Student: The target is the phage gp6-like head-tail connector protein: MKISLEEAKNYLRVEHSEDDHLIQVMISASEELCSSILRKNLEEVTEEKEVDFLQTIVLFGTAYLYEHREEGGQESLVELLKALLSAHRRDVF

The starting minibinder is: SRRRRELQAAIRRFQRFIREAERLGDRLRRRAEEEGNNNEEAAQMFERIGNTVLSVLRTALAQIQAALAAL

Predicted structure:
């Protein structure tokens, strides 16, 4: 389950292509943060409901990184992602 | 007690998380307005993600507040 550049741009409301490379980097960063918090490869998540939730959280993280791109703030994002993933109930499937 | 202090700190932390999620939503909404973007698909995606994130955070906050009230 990978988030596409098109999906991310739709959520971000970015129609130009000037930040495509940057957005792609931020998608990867958001996926890596979620993977680190869950301690699993995201491709191991196969249940439809959990895949949908995880995609939602990865997109949220991507948007967070993009909107704070000039400020930094990954530490705040890690706390927020932990809260979201923990509150949803950690599954070790 | 220690539990009371821990719950109070958690309340403040989740309130901060909710504010951050709301601020992000506001920024994205403003970007759509500035771009003149009326893309219905993007608007539905935006509302879906925002509702999911805020629902999770608000539910957790309510549970923490209830736990504090029960002390």

Tutor: Nothing here is measured in a lab; every structure and every effect on binding is a computed prediction.

Student: Binder A42, in helix 2, only grazes target N10 and R13. Would A42→G be a gain or a loss for binding?

Tutor: A large predicted gain, so the mutation is kept. G42 only brushes target N10, Y11 and R13, but binder loop residue N37 now rests against R13 and gains hydrogen bonds to it through both backbone and side chain. Glycine usually destabilizes a helix, yet here removing a methyl group may let the loop settle around that arginine.

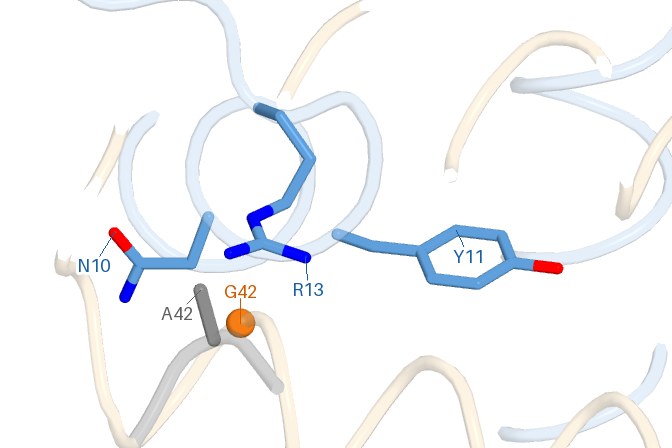
Binder A42→G beside target N10, Y11 and R13, with the old side chain in gray, the new residue in orange and target residues in blue. The close-ups each come from a single predicted structure, whose polar contacts are dashed; some don't hold up in repeat predictions, and the text doesn't count them.

Student: Binder L24, in helix 1, lies against target F60, A63, Y64 and E67. Assume L24→P is introduced. Is binding predicted to drop?

Tutor: Yes, it is predicted to drop sharply, so leucine stays. P24 reaches only target F60 and Y64, and binder R31 and N37 each lose a contact with target R13. Proline covers less of this mostly hydrophobic patch and cannot donate a helical backbone hydrogen bond, so it probably distorts the helix too.

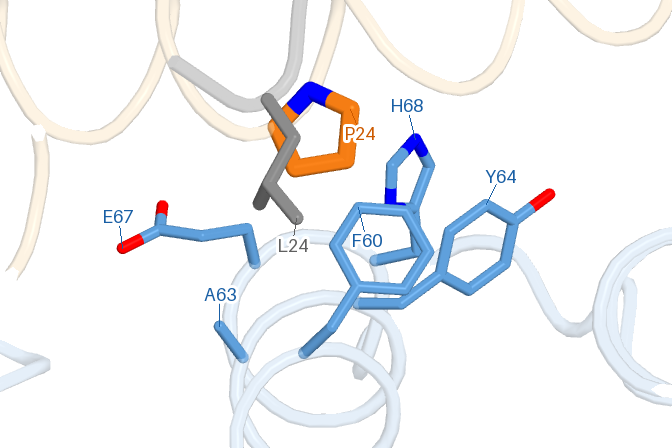
Binder L24→P beside target F60, A63, Y64 and E67.

Student: Binder F46, in helix 2, makes only glancing contact with target Y11. Is the F46→V candidate predicted to strengthen or weaken binding?

Tutor: It is predicted to strengthen it greatly, making A42→G/F46→V the best design so far. V46 nestles against target Y11 and R13. The backbone of binder N39 gains a hydrogen bond to R13, and binder M45 meets target N10, although hydrogen bonds from binder N37 to target E15 and from N39 to N10 disappear. Compact valine likely fits where a ring cannot.

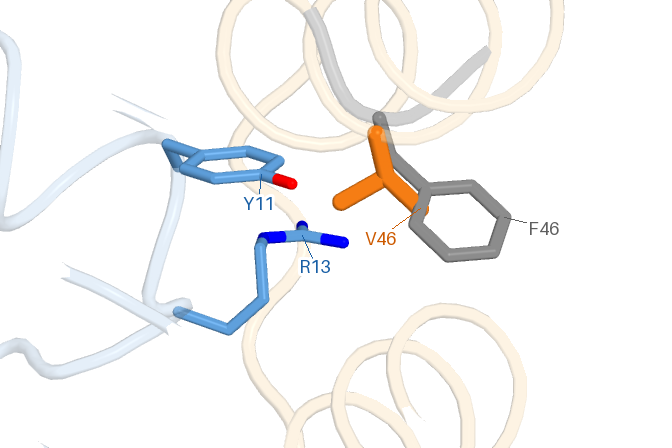
Binder F46→V beside target Y11 and R13.

Student: Binder R31, in helix 1, hydrogen-bonds to the backbone of target L12 and forms a salt bridge with E67. It also touches target R13 and Y66, near the similarly charged R69. How does R31→Y change affinity?

Tutor: The prediction is that it lowers it, so arginine stays. Y31 keeps only the contact with target R13, while binder V46 loses touch with R13 and binder L24 with target Y64. Tyrosine removes a possible repulsion, but presumably cannot replace arginine's ability to link a backbone carbonyl and an acidic side chain.

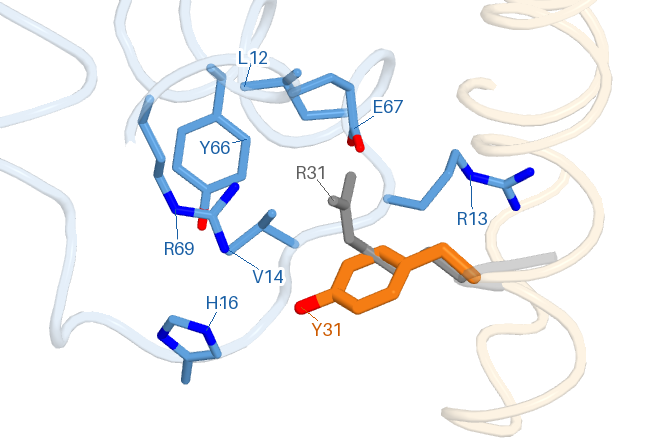
Binder R31→Y beside target L12, R13, Y66, E67 and R69.

Student: Binder E35, in helix 1, just skims target R13. True or false: with E35→A, the binder no longer binds as well as the best design so far.

Tutor: False; it is predicted to bind about as well, and the mutation is not kept. A35 has no lasting target contact, while binder R27 gains a hydrogen bond to the backbone of target E67. The glutamate seems too loosely engaged for its charge to matter much.

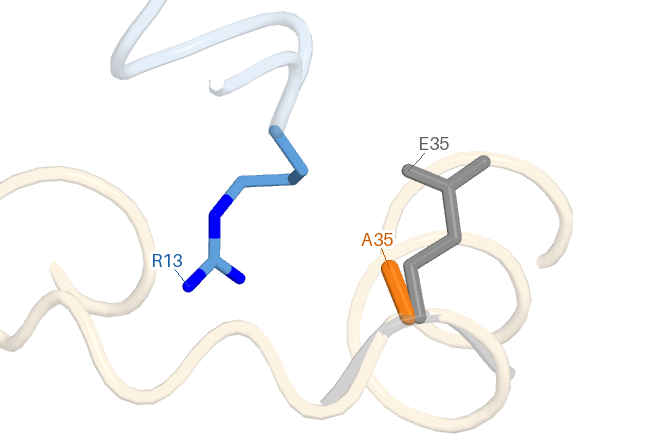
Binder E35→A beside target R13.

Student: Binder R27, in helix 1, leans on target E67 and forms a salt bridge with it. Would R27→K be a gain or a loss?

Tutor: Neither one, by prediction, so R27 stays. Lysine still touches target E67 but loses the salt bridge despite its positive charge. That suggests the bridge adds little, as is common when water competes for charged groups.

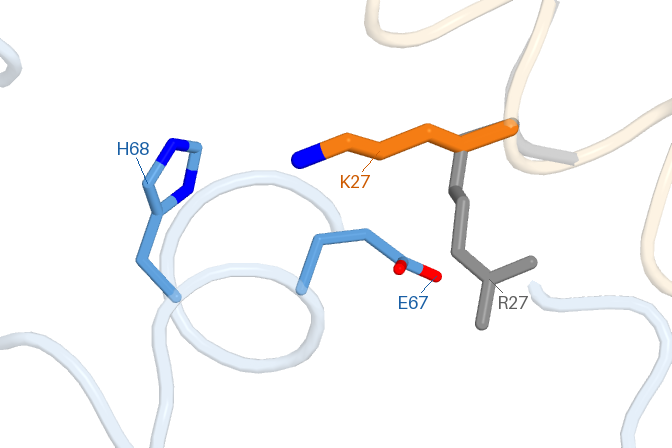
Binder R27→K beside target E67 and H68.

Student: Binder V46 sits against target Y11 and R13. Suppose V46→Y is introduced. Is binding predicted to drop?

Tutor: Yes, it is predicted to drop, and valine stays. Y46 hardly reaches target Y11, and binder N37 loses its hydrogen bond to the backbone of target R13, though it regains one to E15. Both phenylalanine and tyrosine fare worse than valine, which points to a site poorly shaped for aromatic rings.

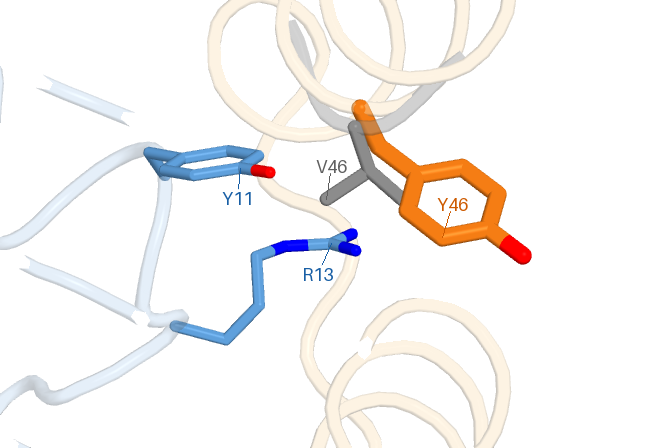
Binder V46→Y beside target Y11 and R13.

Student: Binder R16, in helix 1, forms a salt bridge with target E79. Is the R16→H candidate predicted to strengthen or weaken binding?

Tutor: Neither; predicted binding stays about the same, and R16 remains. Histidine, shorter and mostly uncharged, makes no consistent target contact, and the bridge from binder R27 to target E67 also goes. Neither charge pair appears essential.

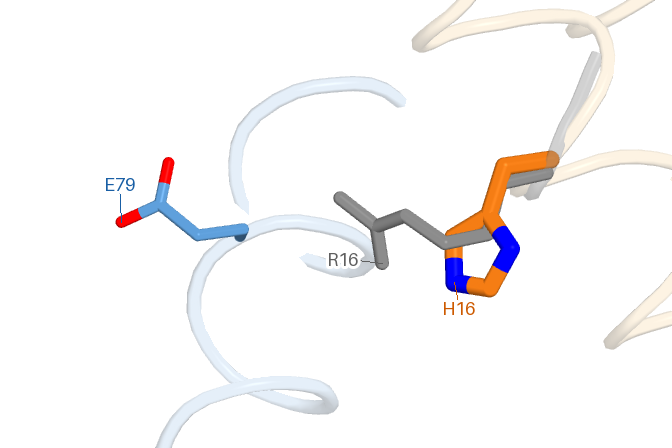
Binder R16→H beside target E79.

Student: Binder N39, in the loop, uses its backbone to hydrogen-bond to target R13. How does N39→S change affinity?

Tutor: It probably leaves it unchanged, as modelled, so it is not adopted. Serine keeps the bond, and binder R31 picks up a contact with target V14. A smaller side chain is likely tolerated because the backbone supplies the interaction.

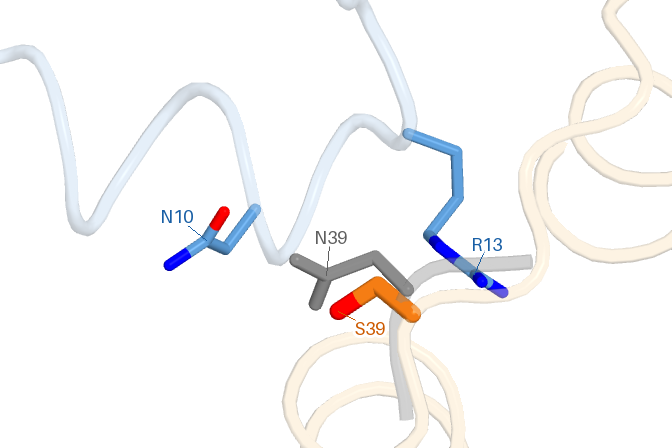
Binder N39→S beside target N10 and R13.

Student: N39→D puts a negative charge on that same binder residue, whose backbone bonds to target R13. True or false: this candidate binds less well than the best design so far.

Tutor: False; it is expected to bind about equally, and N39 stays. The backbone bond persists, while binder N37 loses its packing against target R13. Aspartate forms no salt bridge with that arginine, which may be why the charge brings no benefit.

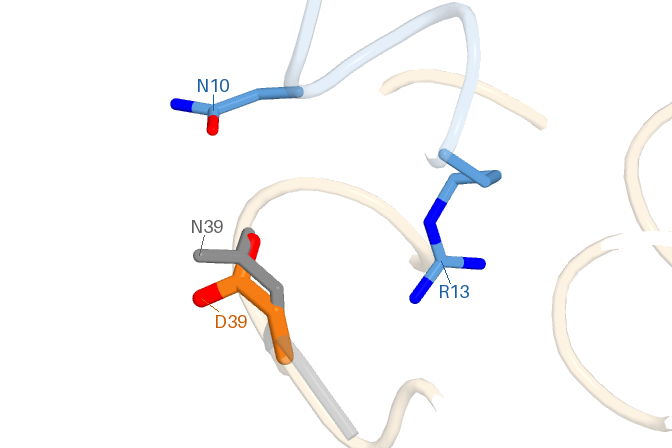
Binder N39→D beside target N10 and R13.

Student: Binder Q63, in helix 2, lightly brushes target R90. Would Q63→E be a gain or a loss?

Tutor: Neither one in the prediction, so it is left out. E63 makes no stable contact with the target. Glutamate could in principle pair with arginine, but this position seems too peripheral to hold such a pair together.

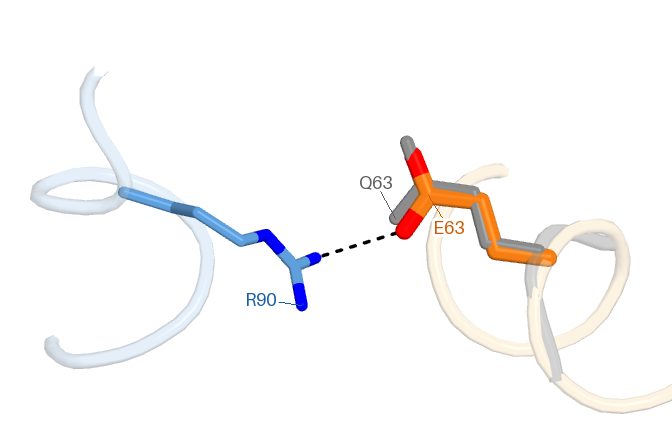
Binder Q63→E beside target R90.

Student: Assume Q63→R instead replaces that binder glutamine at the fringe of target R90. Is binding predicted to drop?

Tutor: No, it is predicted to stay level, and Q63 remains. The longer arginine reaches target F93 without evident benefit. Neutral, negative and positive side chains all fare alike, suggesting that this position contributes little.

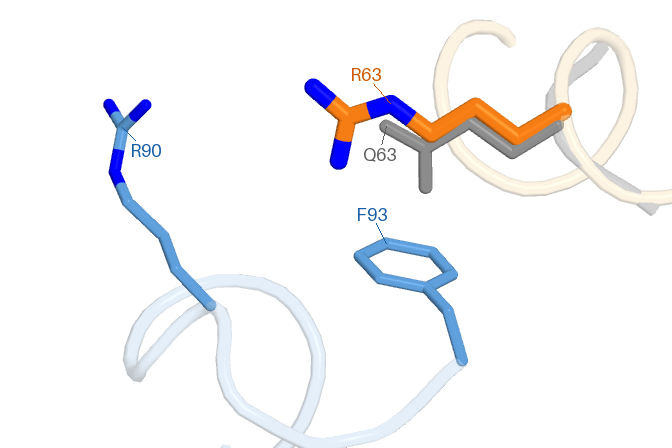
Binder Q63→R beside target R90 and F93.

Student: Binder R27 has both packing and a salt bridge with target E67. Is the R27→V candidate predicted to strengthen or weaken binding?

Tutor: Neither; predicted binding holds about steady, so R27 is retained. Valine touches target E67 with no salt bridge, and binder R31 no longer sits against target Y66 or close to R69. Together with lysine, this implies that position 27 needs neither length nor charge.

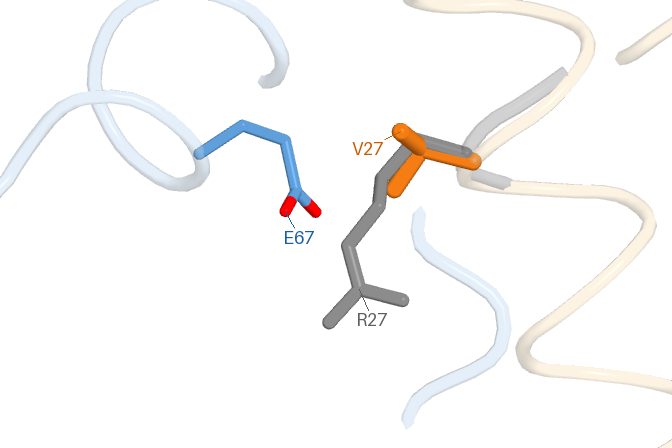
Binder R27→V beside target E67.

Student: Binder V56, in helix 2, rests on target F53 and L84. How does V56→I change affinity?

Tutor: Computed affinity is essentially unchanged, so valine stays. Isoleucine meets the same two residues, while binder T52 loses contact with target F53. Both side chains are branched and hydrophobic, and the extra carbon apparently adds little useful packing.

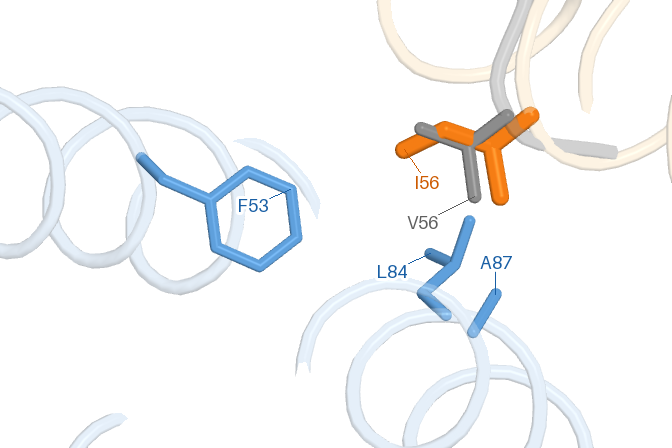
Binder V56→I beside target F53, L84 and A87.

Student: Binder N39 contacts target R13 through its backbone. True or false: with N39→Q, the binder no longer binds as well as the best design so far.

Tutor: False; predicted binding is about as good, and the mutation is not carried forward. Glutamine keeps the backbone bond and also reaches target N10, adding packing and a hydrogen bond. The contacts alone do not explain why these bring no gain.

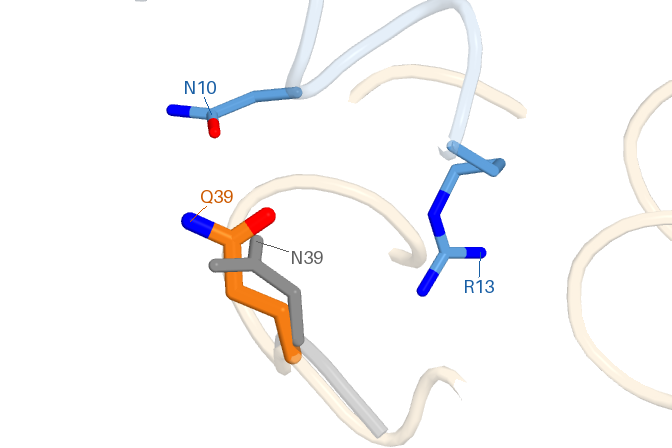
Binder N39→Q beside target N10 and R13.

Student: Binder A32, in helix 1, sits against target R13. Would A32→L be a gain or a loss?

Tutor: A predicted loss, so alanine stays. Leucine still touches target R13, but binder N37 loses its packing and two hydrogen bonds with that residue. The bulkier side chain probably crowds the space where the loop meets the arginine.

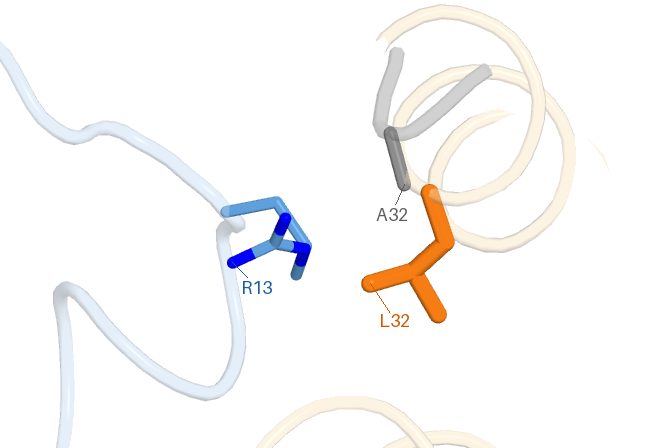
Binder A32→L beside target R13.

Student: Which design is best overall?

Tutor: A42→G/F46→V, which has a confidently modelled interface and is predicted to bind far better than the start: SRRRRELQAAIRRFQRFIREAERLGDRLRRRAEEEGNNNEEGAQMVERIGNTVLSVLRTALAQIQAALAAL

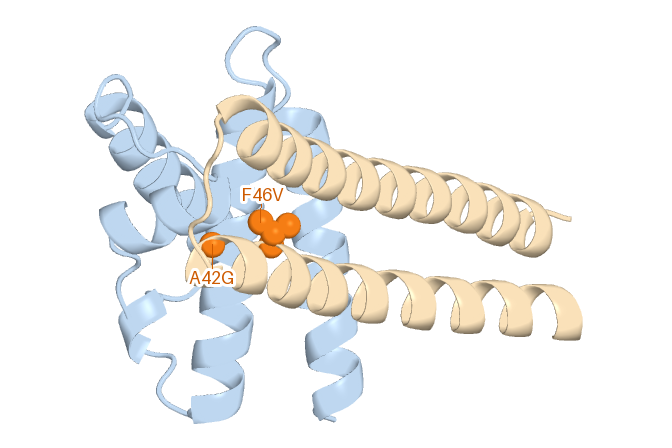
The whole final complex, with the target in pale blue, the binder in pale orange and the changes A42→G/F46→V as orange spheres.

Student: What does this target want from a binder?

Tutor: The predictions favor a close fit around target Y11 and R13, with small binder residues: glycine at 42, valine at 46 and alanine at 32. These appear to leave room for binder N37 and the backbone of N39 to hydrogen-bond to R13. They also favor arginine over tyrosine at binder position 31, where it links target L12 and E67.

Along the helices, the modelled interface is largely hydrophobic. Binder L24 covers target F60, A63 and Y64, and either valine or isoleucine at binder position 56 suits target F53 and L84. Binder F17, L28, M45, I49, V53 and L57 add further packing, though no candidate tests them.

The predictions disfavor proline at binder position 24, aromatic rings at 46 and leucine's bulk at 32. They are indifferent to the mutations tried at 16, 27, 35, 39 and 63, which suggests that fit around target R13 matters more than extra charge pairs at the edges.